Client: My target is an SH3 domain-containing protein from Pedobacter, and my binder is a nanobody.

The target sequence is: MVNKKSSSVGKGGFANDLVEPLSVVRVKEINLHSGPGLSYPVIEKLKLNQKLKRLAKKGKWARVKVSSSGTLGYCKLEGIK

The starting nanobody is: QVQLVESGGGLVQAGGSLRLSCAASGNLGDEQLWGWYRQTPGSQRELVATIDIDTDTDAGNTNYVDSVKGRFTISGDNAKNTVYLQMSSLKPEDTAVYYCNLKTDGLSGGREYDYWGQGTQVTVSS

Here is the predicted structure of the unmutated complex.
Amino acid sequence: MVNKKSSSVGKGGFANDLVEPLSVVRVKEINLHSGPGLSYPVIEKLKLNQKLKRLAKKGKWARVKVSSSGTLGYCKLEGIK
Amino acid sequence: QVQLVESGGGLVQAGGSLRLSCAASGNLGDEQLWGWYRQTPGSQRELVATIDIDTDTDAGNTNYVDSVKGRFTISGDNAKNTVYLQMSSLKPEDTAVYYCNLKTDGLSGGREYDYWGQGTQVTVSS
């Protein structure tokens, strides 16, 4: 065994608490909303290839953290990859 | 491209009723937030009622500004791409231009669209 890691980390034990998938905006522009729906205020506009951390899914909405600003919000899941 | 056409406005005596209609032309997204707004000269446009329709789940949640609760009802007809505002027990202070608004997610790409109608006058005489 090249690397015997008894207590070391290199594998997640609790996946939802460790690493969220990195996503990017896949279209020219989408809105970041304060909640999961069109009725929630738009708090930021996100641009093509902007980096996001995907935290959760609610229906057609993704809860994300904007990597550059740390802003939390919701965007359409279809608008990210 | 979506166009919104309001109809049903007019002159009515206090205590009377009117039904406004807003019809959309074109293809709408699965998530649709319809709203009725009203505006008097010299004031900002104010929200009156909304209906939040998700065609995938058939949900139709409504909200109203307090001044119209119990008197106005918003409803939708998805087959006709149309929403209605049934206005009852009308008061002179309901006199305004009423505007239809639609926010929708379009057909692809996570884009969001915001459409407005041209407005219809409602006048309530005492």

Where do they meet?

Consultant: At a site where the target's L38 and W61 offer hydrophobic surface alongside the positively charged K60 and K76. Numbering is sequential along each chain, with no antibody scheme. All structures and binding outcomes here are computer predictions, not measurements. Each step makes replacements in the best nanobody so far, the incumbent.

Client: Is G109V with E112D expected to enhance or reduce affinity?

Consultant: It is expected to reduce it greatly. In CDR3, G109's backbone hydrogen-bonds to target E78, and E112 to target N31 and H33. The variant has no reliable pose, so neither replacement can be singled out.

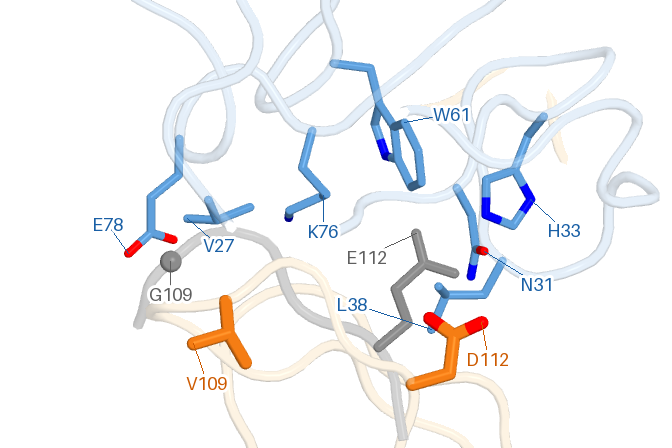
G109V and E112D near target N31, H33 and E78, with old side chains gray, new ones orange and target residues blue. The close-ups each come from a single predicted structure, whose polar contacts are dashed; only those that persist from model to model count as bonds in the text.

Client: Tell me whether G110R with E112V binds better or worse than the incumbent.

Consultant: Far worse, by prediction. G110 only grazes target I30, K76, E78 and G79. Arginine might crowd that spot, but there is no dependable structure to check.

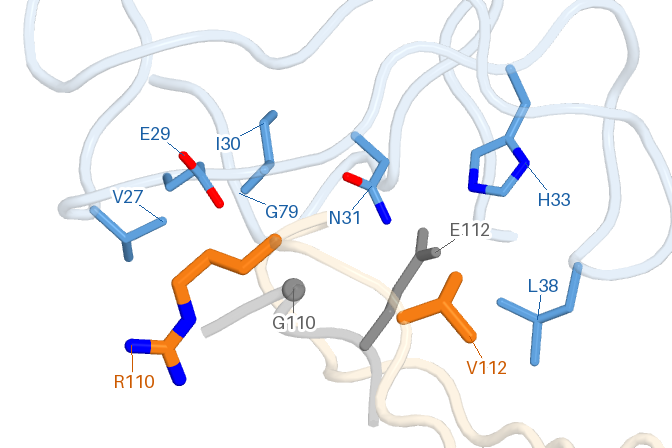
G110R and E112V overlaid on the earlier pose, near target I30, N31 and H33.

Client: Does E112S alone strengthen binding?

Consultant: No, predicted binding stays about the same. Serine gives up contacts with target N31, H33 and L38, and the pose shifts, bringing binder D52 against target G37. The glutamate seems dispensable, but the incumbent stays.

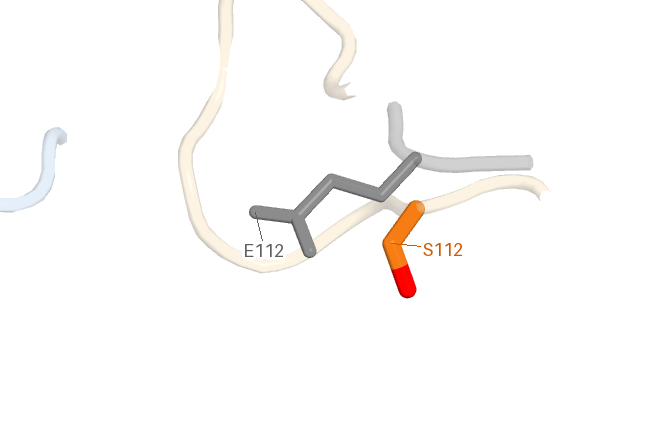
E112S, with the old binder overlaid on the new pose and no target residue close enough to draw.

Client: What verdict would you give K103L?

Consultant: Unfavourable; modelled binding goes down. This CDR3 lysine merely brushes target L38, and the variant cannot be placed reliably, so the contacts don't explain the loss.

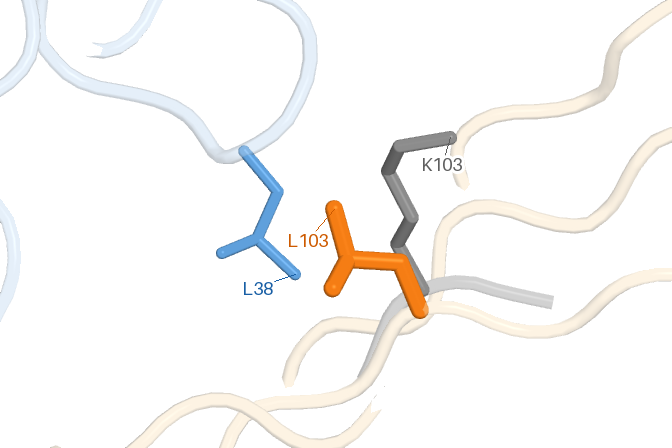
K103L beside target L38.

Client: Does D56E with E112Y make the association less stable?

Consultant: Yes, much less stable in the prediction. D56 in CDR2 forms a salt bridge with target K60. Glutamate keeps the charge but reaches farther, and tyrosine adds bulk. Either could be responsible, as no convincing pose emerges.

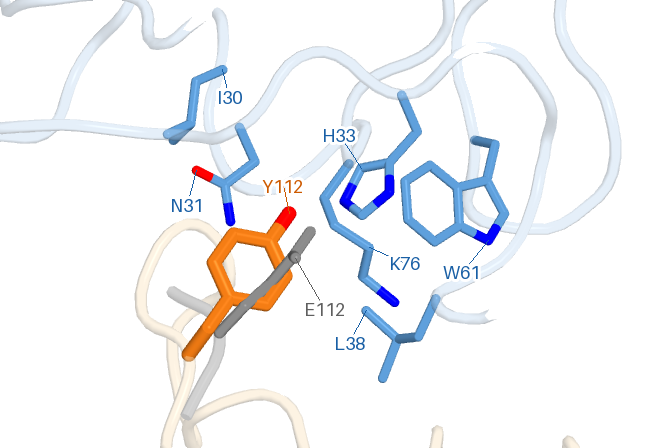
E112Y near target N31, H33 and L38.

Client: Does E31I with T104H bring stronger binding than the incumbent's?

Consultant: Yes, much stronger binding is predicted, and both replacements are carried forward. In CDR1, E31 hydrogen-bonds to target W61 and the L38 backbone and pairs with K76. Isoleucine instead nestles against L38, K60, W61 and K76, whose nonpolar surfaces, lysine stems included, plausibly suit it better. In CDR3, position 104 just skims target L38 before and after. The pose shifts too, and binder D52 gains a hydrogen bond to the L38 backbone.

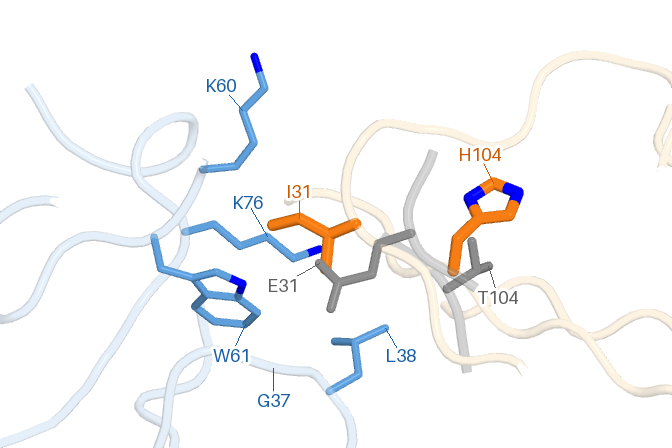
E31I and T104H with target L38, K60, W61 and K76.

Client: Should L33R with D105P enhance or reduce affinity?

Consultant: A large reduction is expected. L33 in CDR1 rests on target L38 and S39, while D105 in CDR3 lies against L38 and K76, bonding to K76 through its backbone. Arginine adds charge and proline constrains the backbone, but with the pose uncertain, the cause is unclear.

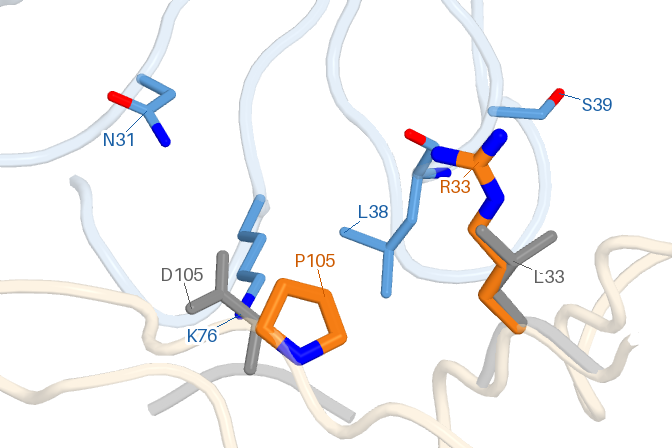
L33R and D105P overlaid on the earlier pose, near target L38, S39 and K76.

Client: Does D30Q with Q32K leave binding better or worse?

Consultant: Much worse, as modelled. In CDR1, D30's salt bridge to target K60 becomes a hydrogen bond, and position 32 loses its faint touch on L38. The pose moves, costing binder D52 its bonds to the target backbone. A more positive loop may suit this lysine-rich site poorly.

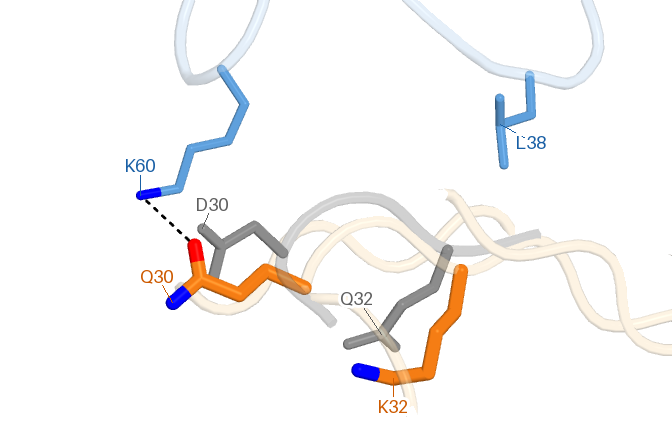
D30Q and Q32K near target L38 and K60.

Client: Does D58E with G109P strengthen binding?

Consultant: No, computed binding is about level, so neither is kept. Position 58 in CDR2 makes no lasting contact either way. Proline trades G109's backbone hydrogen bond with target E29 for packing against K28, perhaps an even exchange.

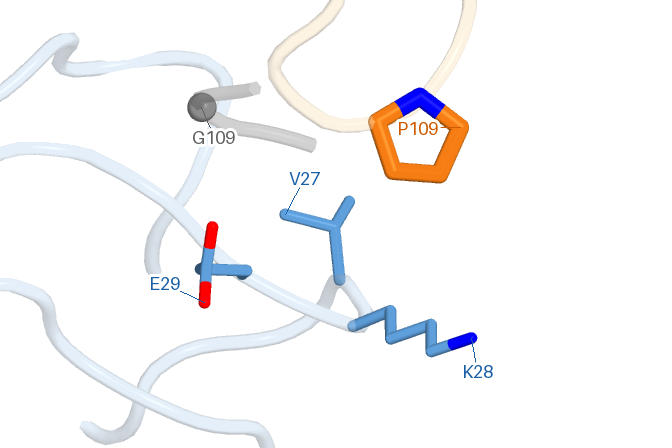
G109P near target K28 and E29, with the old binder overlaid on the new pose.

Client: What is your verdict on D105S?

Consultant: Unfavourable; predicted binding falls. Serine hydrogen-bonds to target K76 but loses aspartate's packing against L38 and K76. Removing a negative charge beside that lysine probably hurts too.

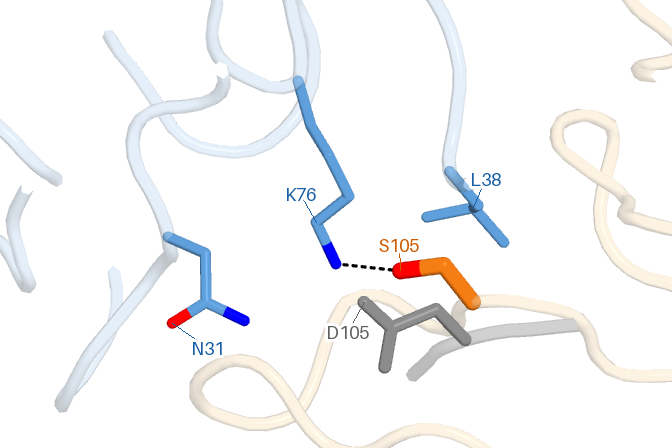
D105S near target L38 and K76.

Client: Does D52E destabilize the association?

Consultant: Yes, it is predicted to be less stable. D52 in CDR2 fits against target G37 and S39, hydrogen-bonding to the L38 and S39 backbone and the S39 side chain. Glutamate keeps only the L38 bond, and the pose shifts. It seems one carbon too long.

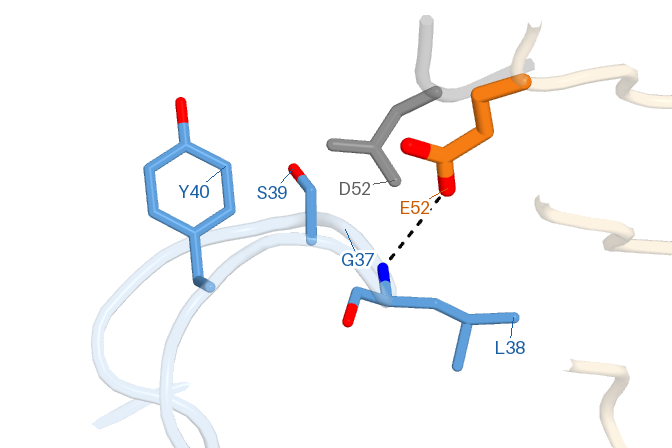
D52E beside target G37, L38, S39 and Y40.

Client: Does I31E give stronger binding than the incumbent's?

Consultant: No, modelled binding weakens sharply. Isoleucine's packing against target L38, K60, W61 and K76 gives way to an uncertain pose. Since binder H104 is still present, this points to I31 as the main source of the earlier gain.

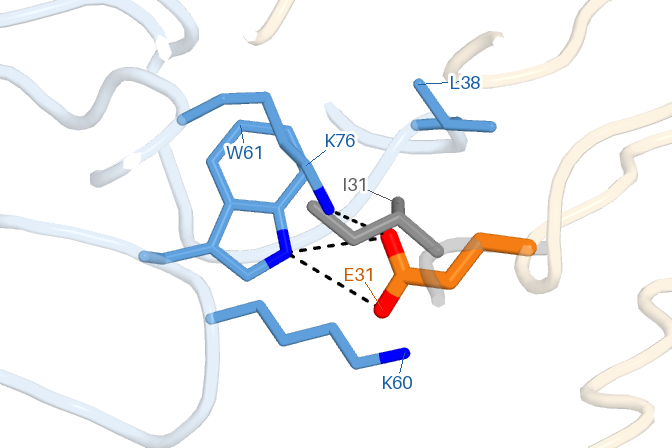
I31E among target L38, K60, W61 and K76.

Client: Is D58G expected to enhance or reduce affinity?

Consultant: It is expected to enhance it, and this becomes the incumbent. Neither residue touches the target steadily, so contacts offer no explanation. Glycine might let CDR2 settle more easily, but that is conjecture.

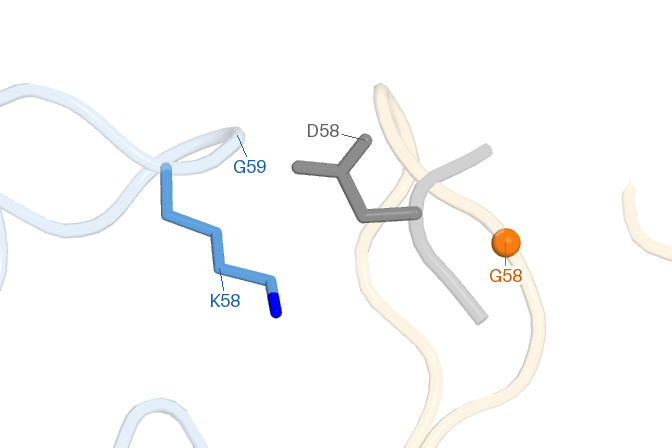
D58G near target K58 and G59.

Client: Tell me whether D105H with L107E binds better or worse.

Consultant: Worse, the prediction says. In the incumbent, D105 forms a salt bridge with target K76; histidine keeps the packing but loses that bridge. L107 in CDR3 leans on target E78, which glutamate hardly reaches, possibly through charge repulsion. Both may contribute.

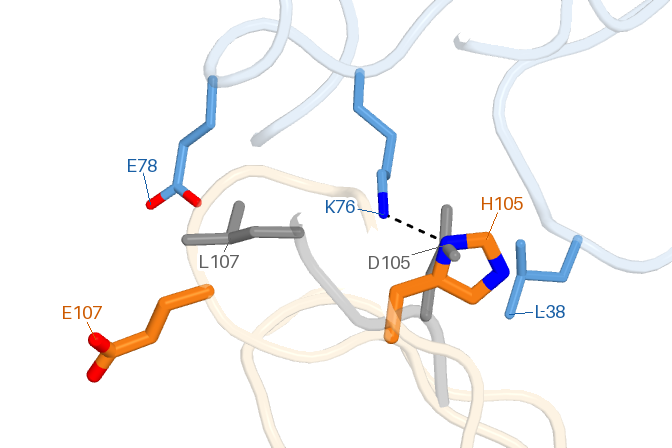
D105H and L107E near target L38, K76 and E78, with the old binder overlaid on the new pose.

Client: Does Q32L with D105S strengthen binding?

Consultant: No, predicted binding gets far weaker. Q32 grazes target L38, whereas leucine finds no steady partner. Serine keeps the packing here but loses the bridge to target K76. Binder D56 also loses its bridge to target K57, and L107 its contact with E78. The drop exceeds that of D105S alone, though against a different incumbent.

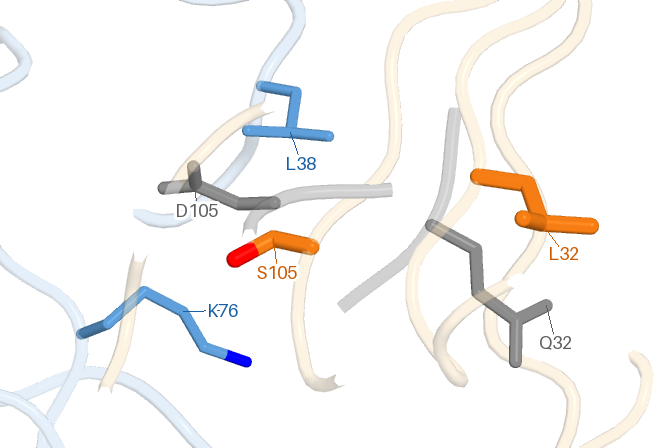
Q32L and D105S near target L38 and K76.

Client: How would you judge L33E with D105E?

Consultant: Very unfavourable; computed binding drops steeply. Where L33 rests on target L38 and S39, glutamate hydrogen-bonds to their backbone. E105 reaches target N31 and H33 but gives up the K76 salt bridge. The pose shifts, and binder D30 loses target K60. The new hydrogen bonds apparently do not repay those losses.

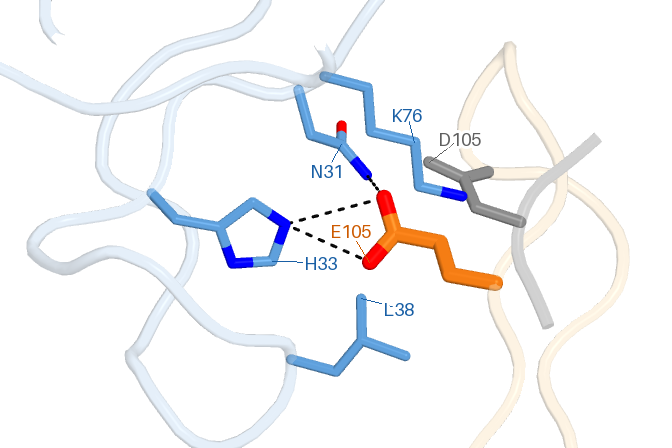
D105E near target N31, H33, L38 and K76.

Client: Does D56L make the association less stable?

Consultant: Yes, far less stable, as modelled. D56 bridges both K57 and K60 of the target and sits against G59. Leucine cannot pair with lysines, which likely explains why no trustworthy pose remains.

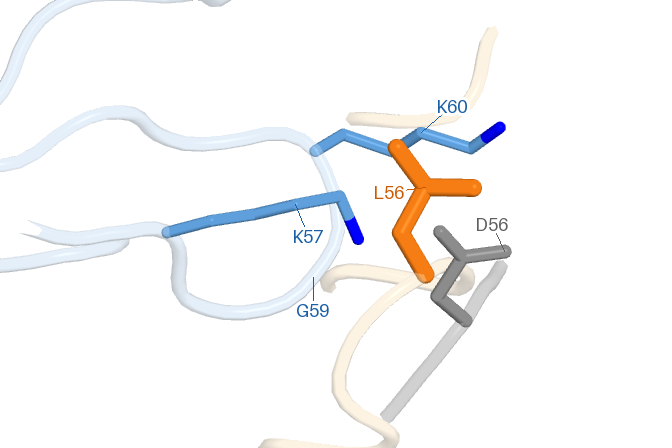
D56L overlaid on the earlier pose, near target K57, G59 and K60.

Client: Which design is best overall?

Consultant: The one carrying E31I, D58G and T104H. It is predicted to bind far better than the start, with a confidently modelled interface.

Its sequence is: QVQLVESGGGLVQAGGSLRLSCAASGNLGDIQLWGWYRQTPGSQRELVATIDIDTDTGAGNTNYVDSVKGRFTISGDNAKNTVYLQMSSLKPEDTAVYYCNLKHDGLSGGREYDYWGQGTQVTVSS

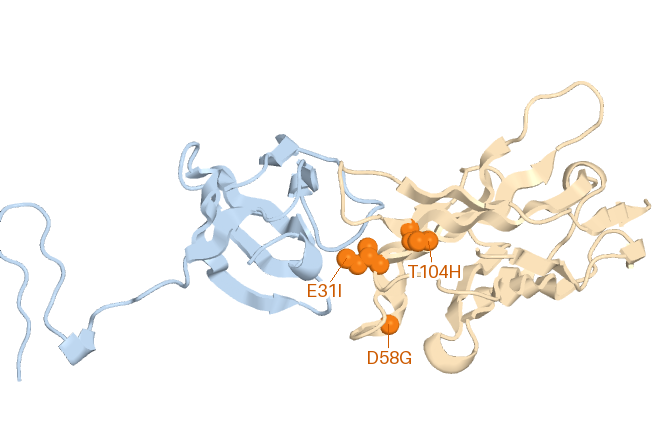
The final complex, with the target pale blue, the binder pale orange and the side chains changed from the start as orange spheres.

Client: What does this target want from a binder?

Consultant: The predictions favour a hydrophobic centre ringed by short acidic side chains. Binder I31 covers target L38 and W61, with L33 alongside on L38 and S39. Binder D52 hydrogen-bonds to the target's L38–S39 loop, D56 pairs with K57 and K60, and D105 with K76. Binder D30 also pairs with K60, although the case for it, as for L33 and L107, rests on double replacements.

They also favour glycine at binder position 58, and tolerate serine at 112 in the starting design. They argue against glutamate at 31, a longer acid at 52, and removing the charge at 56 or 105. Extra hydrogen bonds seem a poor bargain when they displace the central packing or the surrounding salt bridges.